The target is a bacterial STAS domain-containing protein: MTLSIVKRDQWLHFTGVLNRDTLMLYSPFTLLNDASGEIRFNLAELTAIDTAGLAWLLQQLAQAKQRGVVIALCNVPKQLLSLADVTAVRPLLPISD

The starting design is a 63-residue minibinder: MKPYRMELKFGEYKDDGTPYVKLDVYDPDDDKRPVGVIYFFANEPAIAYDKDGNEVDILDLLN

Predicted complex (target, then binder):
């Protein structure tokens, strides 16, 4: 299982699994260091996510807010929505359809 | 949500080895002033505590 995150223009394209194990491949996370304006997370190719992945997303939202960067989550998979509901953080997620 | 500084950490309880993921949450204007902590568990609701150790609603903590 693996994770790939590629930044192209104002998009981050996630492919694979976002979980406790794969997050280490992107620690420290640097792809937003020079970002500005609105950055869109394309989650269409995520195949799995766990609570570590959700916690990580919350961390990225807070860090982006510190920099004045607006994040939109696009193509959010059902597994992420269910996880956000169970943990009661769904209202905090900037979901864009 | 405010622009909190959050530290992501992995761990396990010493008593039974139950794994957890946590976010330590700090004030955006003073990165040494704790706001609280959120613990995440597999397939269970998350649990949030404020700076005094009181269990609180996650949305109230992160308003």
């Amino acid at each position: 299982m693996t994770l790939s995150i590629v930044k192209r223009d104002q998009w981050l394209h996630f492919t694979g699994v976002l979980n406790r194990d794969t997050l280490m491949l992107y620690s420290p996370f640097t792809l937003l260091n020079d970002a500005s304006g609105e950055i869109r997370f394309n989650l269409a190719e995520l195949t799995a996510i766990d609570t570590a992945g959700l916690a990580w997303l919350l961390q990225q939202l807070a860090q982006a807010k510190q920099r004045g960067v607006v994040i939109a989550l696009c193509n959010v998979p059902k597994q992420l929505l269910s996880l956000a509901d169970v943990t009661a953080v769904r209202p905090l997620l900037p979901i864009s359809d | 949500m405010k622009p909190y500084r959050m530290e992501l950490k992995f761990g396990e309880y010493k008593d039974d080895g139950t794994p957890y993921v946590k976010l330590d949450v700090y004030d955006p204007d003073d990165d040494k002033r704790p706001v609280g902590v959120i613990y995440f568990f597999a397939n269970e609701p998350a649990i949030a505590y404020d700076k005094d150790g009181n269990e609180v609603d996650i949305l109230d903590l992160l308003n």

The site is mostly helical. The target's Ala52, Ala55, Trp56 and Leu58 form a nonpolar center, flanked by Arg20 and Met24, by the stretch from Gln59 to Gln66, and by a largely hydrophobic patch from Val86 to Leu92. The binder covers it with three strands, their neighboring loops and a helix. All structures and outcomes here are computed, and only experiments could confirm them. Each variant is made from the baseline, the best design so far, and compared with it.

## Variant 1

What does Arg5His/Pro45Lys do to the starting design?

Predicted affinity is higher, and this becomes the baseline. On the binder's first strand, Arg5 only grazes the target's Gln66, whereas His5 packs against it and forms a hydrogen bond. In a binder loop, Lys45 rests on the target's Ala88 and makes a backbone hydrogen bond with Val86, perhaps using the amide hydrogen that proline lacks. Either substitution could carry the gain.

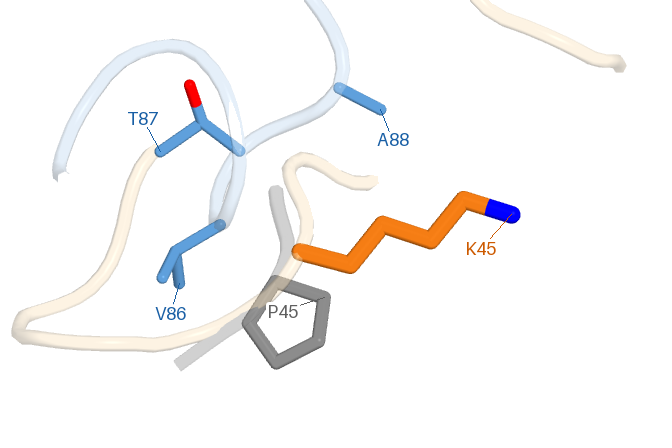
Pro45Lys beside target Val86, Thr87 and Ala88, with the old side chain gray, the new one orange and target residues blue. These views use one predicted model apiece and draw its polar contacts as dashes; only those that persist from model to model count as bonds in the text.

## Variant 2

How does His5Tyr/Leu59Val compare?

Predicted binding is about the same, so the baseline stays. Tyr5 gives up the hydrogen bond and packing with the target's Gln66, suggesting that neither is essential. In the binder's helix, the shorter Val59 still reaches the target's Pro91 and Leu92.

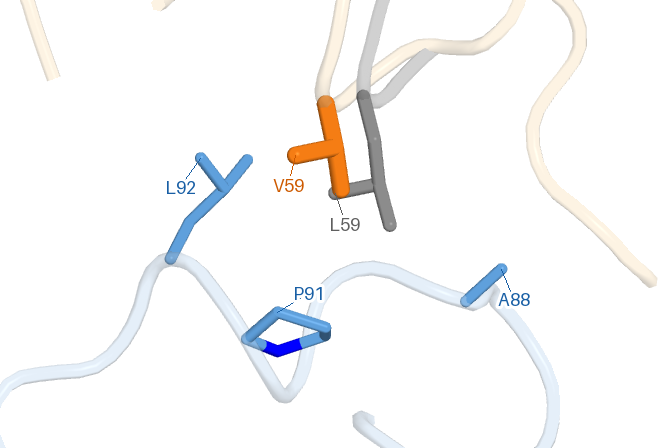
Leu59Val beside target Ala88, Pro91 and Leu92.

## Variant 3

What follows from Glu7Leu/Phe40Ser?

The modelled interface deteriorates sharply, and the pair is dropped. In the baseline, Glu7 hardly meets the target, while Phe40, on the third strand, covers the target's Ala55 and Leu58. A small polar serine would probably leave that surface uncovered, although the variant has no reliable bound structure to inspect.

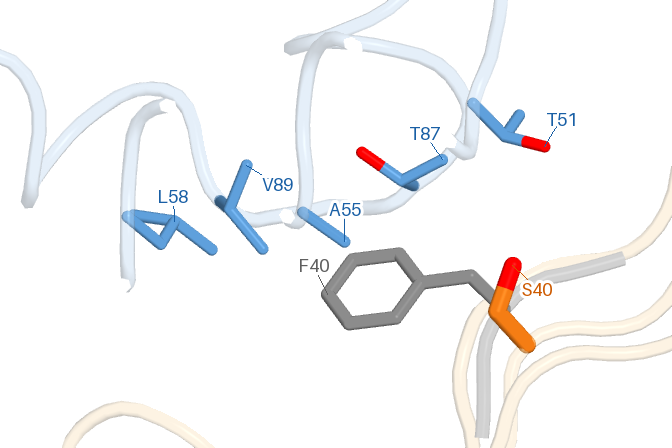
Phe40Ser laid onto the earlier design's pose, near target Ala55, Leu58 and Val89.

## Variant 4

How does Pro3Leu/Leu23Phe fare?

It is predicted to bind far more weakly and is discarded. Leu3 keeps proline's contact with the target's Lys65 but not Gln66, which the binder's His5 also releases. On the second strand, Phe23 retains the target's Ala55 and Leu58 and adds Gln59, while binder Met6 stops packing there. The larger ring may crowd its neighbors, or losing proline may loosen the opening loop.

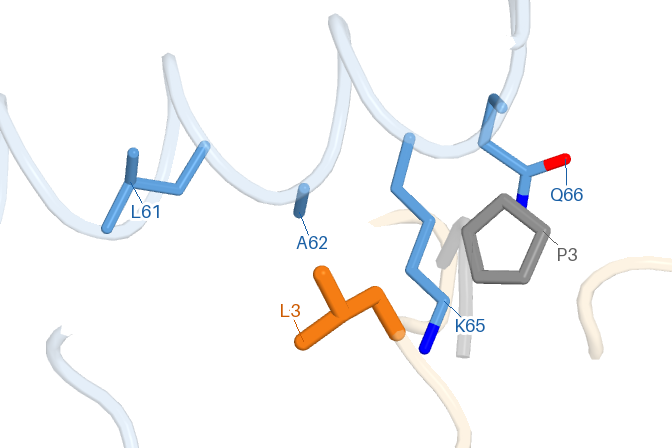
Pro3Leu beside target Lys65 and Gln66.

## Variant 5

What is the effect of Ala42Glu/Leu59Val?

The pair is predicted to be harmless but is not adopted. In a binder loop, Glu42 packs against the target's Thr51, which alanine only brushes, yet brings its negative charge near the target's Asp50. These effects may cancel. Val59 again preserves leucine's contacts.

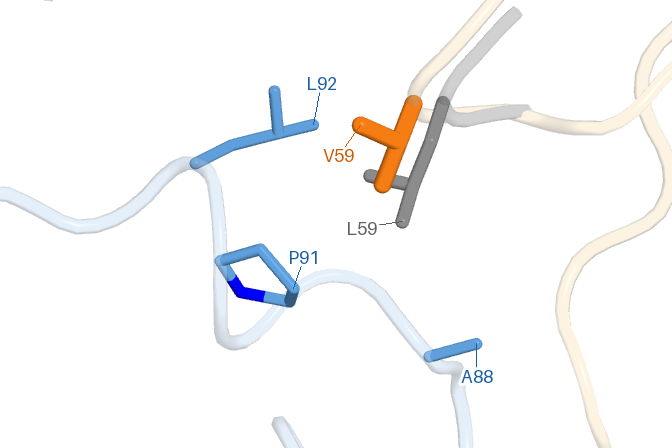
Leu59Val with target Ala88, Pro91 and Leu92.

## Variant 6

Where does Leu8Ile/Leu23Val leave the design?

Predicted affinity hardly moves, and the baseline holds. Ile8 keeps the target's Ala55 and Trp56 and adds Gln59, while the smaller Val23 loses Leu58 and only skims Ala55. The binder's Met1 and Met6 now reach the target's Leu58, which may compensate. His5 loses its hold on the target's Gln66 without an evident net cost.

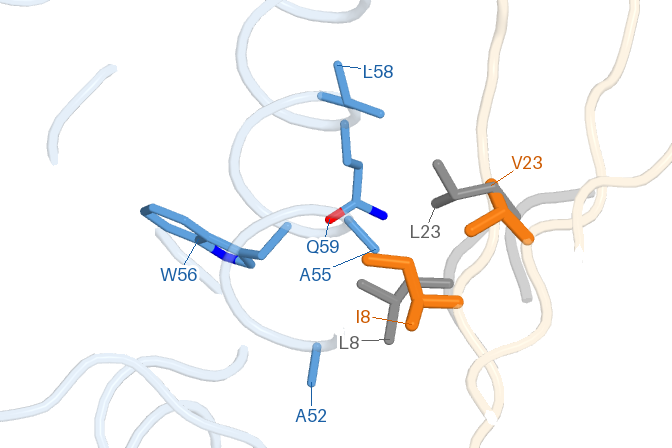
Leu8Ile/Leu23Val beside target Ala55, Trp56, Leu58 and Gln59.

## Variant 7

What happens with Phe10Glu/Leu23Pro?

Predicted affinity is far lower, and neither substitution is kept. In the baseline, Phe10 lies against the target's Arg20, Leu23 and Met24, and the binder's own Leu23 covers Ala55 and Leu58. The variant cannot be placed with confidence. Glutamate puts charge on a largely nonpolar patch and proline disrupts strand hydrogen bonding, so either could be responsible.

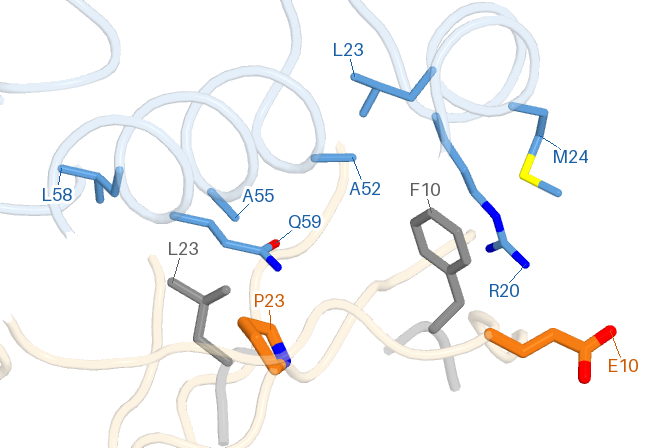
Phe10Glu/Leu23Pro with target Arg20, Met24, Ala55 and Leu58.

## Variant 8

How does the design respond to His5Gln/Phe40Asp?

The pair is predicted to impair binding severely and is rejected. No dependable bound arrangement emerges. Histidine's contacts with the target's Gln66 have already appeared dispensable, so suspicion falls on trading the Phe40 ring for a charge against the target's Ala55 and Leu58, though that change is not tested alone.

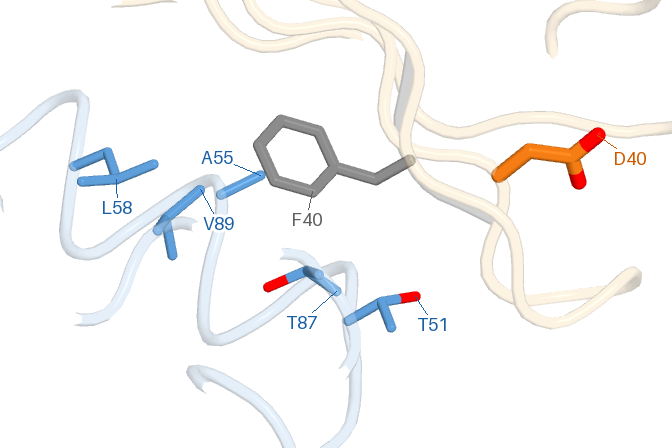
Phe40Asp laid onto the earlier design's pose, near target Ala55, Leu58 and Val89.

## Variant 9

What comes of Phe10Leu/Leu59Val?

The modelled interface improves, and both substitutions enter the baseline. Leu10 keeps the target's Arg20 and Met24 but loses its Leu23, and Val59 keeps Pro91 but loses Leu92. Elsewhere, the binder's Gly11 gains a backbone hydrogen bond to Arg20, while its Val21 and Phe40 gain packing on the target's Ala55 and Val89, respectively. The smaller side chains may let the sheet settle closer.

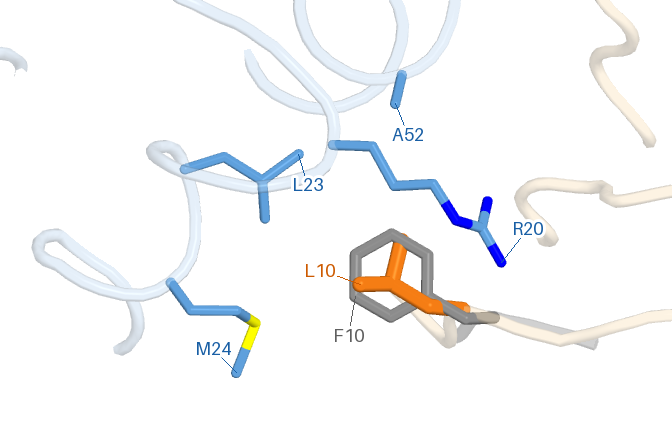
Phe10Leu beside target Arg20, Leu23, Met24 and Ala52.

## Variant 10

What does Met1Leu/Leu8Lys change?

It is predicted to be very harmful and is set aside. The baseline's Met1 lies on the target's Leu61 and Ala62, and its Leu8 on Ala55 and Trp56. The variant's placement is uncertain, but burying lysine's charge in the nonpolar center is a plausible cause.

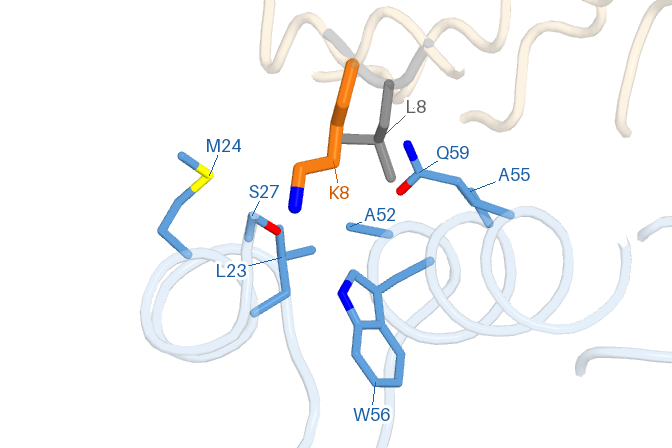
Leu8Lys laid onto the earlier design's pose, near target Ala55, Trp56 and Gln59.

## Variant 11

How does Ala42Glu/Asn43Gly turn out?

Predicted binding is essentially unchanged, as is the baseline. Glu42 forms a hydrogen bond to the target's Thr51, and Gly43 sheds only glancing contacts. The binder's Leu10 stops packing on the target's Arg20 and Met24 but takes over Gly11's backbone bond to Arg20. The gains and losses seem to balance.

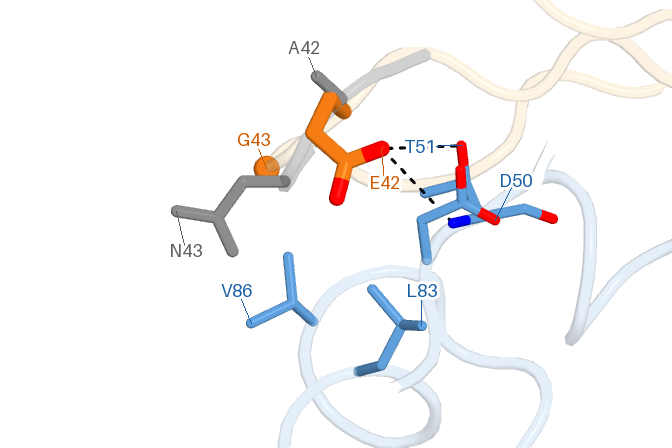
Ala42Glu/Asn43Gly beside target Asp50, Thr51, Leu83 and Val86.

## Variant 12

What about His5Tyr/Asn43Gly?

The modelled interface is about as good, and the baseline is retained. Tyr5 only skims the target's Gln66, losing histidine's hydrogen bond, and Gly43 remains peripheral. The binder's Ile58 and Val59 gain packing on the target's Leu92, possibly offsetting losses here and at binder Leu10.

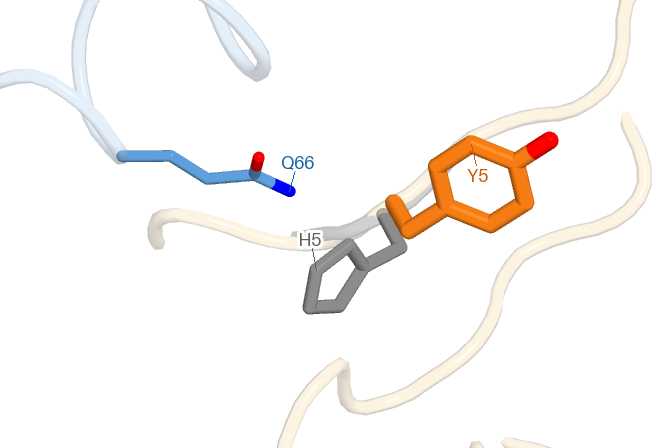
His5Tyr beside target Gln66.

## Variant 13

What results from His5Tyr/Asp29Lys?

The pair is predicted to be neutral and is not carried forward. Tyr5 again makes only faint contact with the target's Gln66. Binder position 29 sits in a loop with no lasting target contact as either aspartate or lysine, which probably explains why reversing its charge is tolerated.

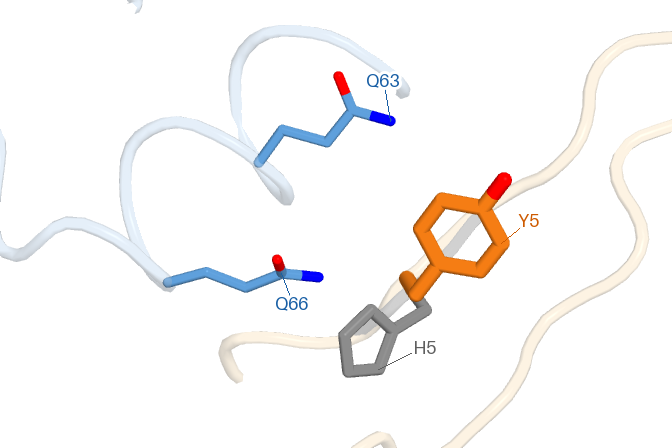
His5Tyr beside target Gln63 and Gln66.

## Variant 14

How does Pro3Lys/His5Arg perform?

It is predicted to bind more weakly, so the baseline stands. Lys3 still packs against the target's Lys65 and Gln66 but lacks proline's backbone hydrogen bond to Gln66, and Arg5 scarcely reaches that residue. A more flexible loop, or added positive charge near Lys65, could account for the decline.

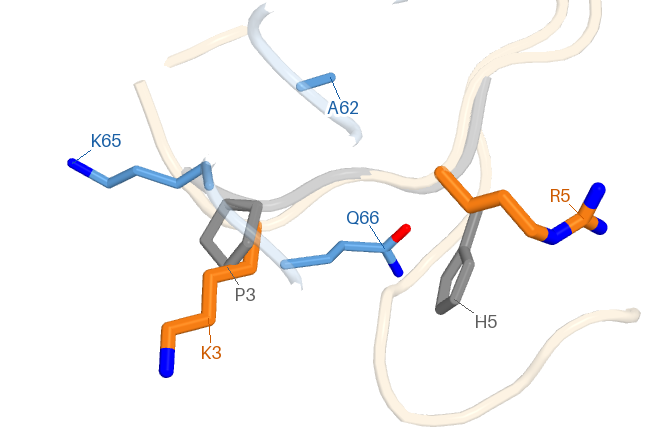
Pro3Lys/His5Arg beside target Ala62, Lys65 and Gln66.

## Variant 15

What does Met6Ser/Asn43Leu bring?

Predicted affinity is much lower, and the variant is dropped. Ser6 keeps the backbone hydrogen bond to the target's Gln59 and adds another bond to it, but loses methionine's packing on Gln59 and Ala62. Leu43 has no steady contact. Despite some new contacts elsewhere, the binder's Leu8, Leu23 and Phe40 lose the target's Ala55, Leu58 and Val89, respectively, suggesting that methionine's bulk helps seat the core.

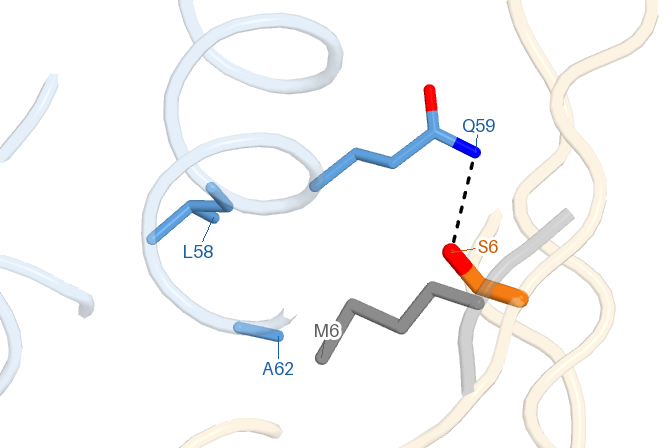
Met6Ser beside target Leu58, Gln59 and Ala62.

## Variant 16

Where does His5Arg/Lys45Pro lead?

It is predicted to impair binding and is not kept. With both starting residues restored, Arg5 loses the hydrogen bond and packing at the target's Gln66, and Pro45 loses lysine's contact with Ala88. This supports the histidine and lysine as a pair without separating their contributions.

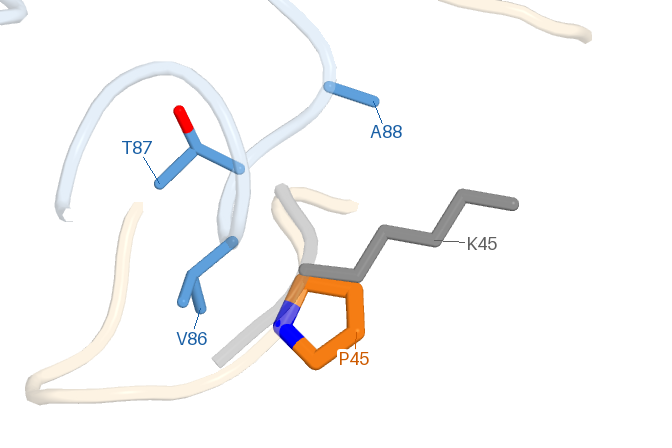
Lys45Pro beside target Val86, Thr87 and Ala88.

## Variant 17

How does Pro3Asp/Ala42Tyr measure up?

The modelled interface deteriorates, leaving the baseline in place. Asp3 preserves proline's contacts with the target's Lys65 and Gln66, and Tyr42 gives up only a slight touch on Thr51, so the local contacts explain little. Packing lost by the binder's His5 and Leu10 hints at a wider shift.

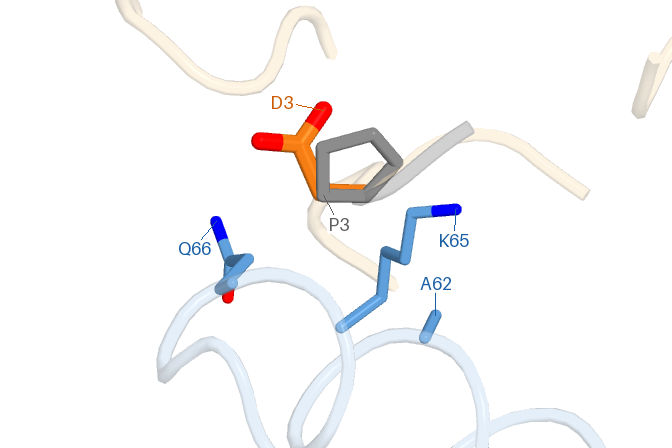
Pro3Asp beside target Ala62, Lys65 and Gln66.

## Variant 18

What is the outcome of Met1Asn/Leu62Ile?

Predicted affinity is lower, and the pair is discarded. Asn1 hydrogen bonds to the target's Lys65 but gives up methionine's packing on Leu61 and Ala62. In the binder's helix, Ile62 still meets the target's Leu92, making the lost nonpolar contact at position 1 the likelier cause. Binder His5 and Leu10 also lose packing.

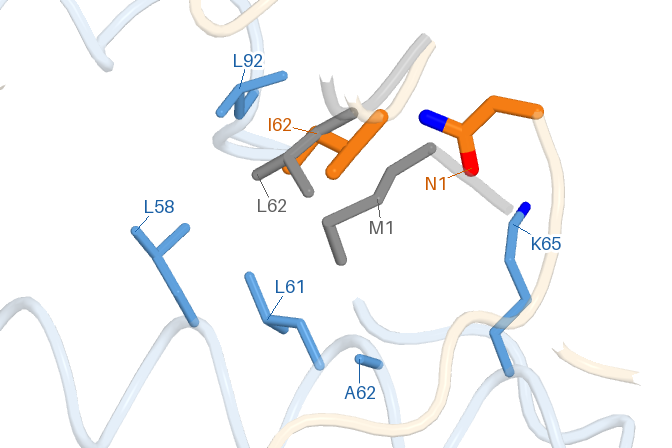
Met1Asn/Leu62Ile with target Leu61, Ala62, Lys65 and Leu92.

## Variant 19

What does Glu44Lys/Ile58Glu do?

The variant is predicted to bind far more weakly and is rejected. In the baseline, Glu44 only brushes the target's Val86 and Thr87, whereas Ile58 packs from the binder's helix onto Ala88 and Val89. A carboxylate probably suits that hydrophobic patch poorly, but there is no trustworthy complex to examine, and the charge reversal at position 44 may contribute.

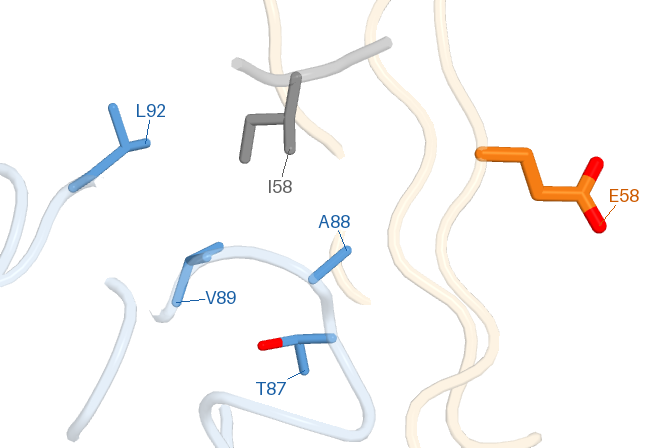
Ile58Glu laid onto the earlier design's pose, near target Ala88, Val89 and Leu92.

## What the target wants

The best design overall is variant 9, which carries Arg5His/Phe10Leu/Pro45Lys/Leu59Val, has a confidently modelled interface and is predicted to bind more tightly than the start: MKPYHMELKLGEYKDDGTPYVKLDVYDPDDDKRPVGVIYFFANEKAIAYDKDGNEVDIVDLLN

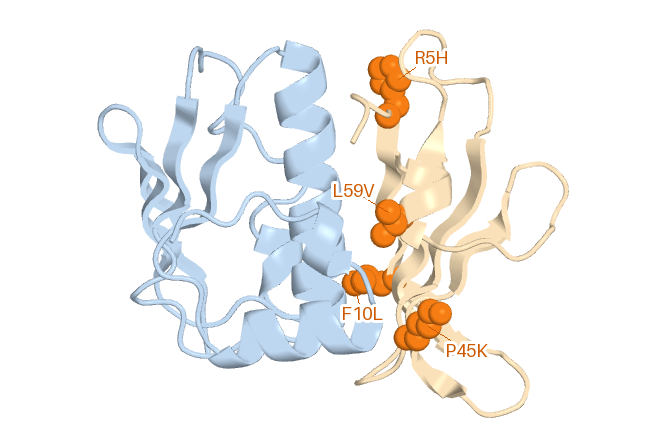
The whole final complex, with the target pale blue, the binder pale orange and side chains that differ from the start as orange spheres.

The predictions favor a nonpolar sheet face, with the binder's Met6, Leu8, Val21, Leu23 and Phe40 covering the target from Ala52 to Ala62. Modest aliphatic exchanges at binder positions 8 and 23 are tolerated together. They also favor hydrophobic side chains around this center: binder Met1 on target Leu61 and Ala62, binder Leu10 by target Arg20 and Met24, and binder Ile58, Val59 and Leu62 along the target from Ala88 to Leu92.

At the rim, the predictions favor the binder's Pro3 and its His5 and Lys45 pair, alongside backbone hydrogen bonds to the target's Arg20, Thr51, Gln59, Lys65, Gln66 and Thr87. Binder positions 29, 42 and 43 accept some changes without evident benefit.

Because every substitution comes with a partner, lessons about single positions remain inferences. With that caution, the predictions favor avoiding charge at binder positions 8, 10, 40 and 58, small polar residues at 1, 6 and 40, proline or an aromatic ring at 23, and arginine at 5.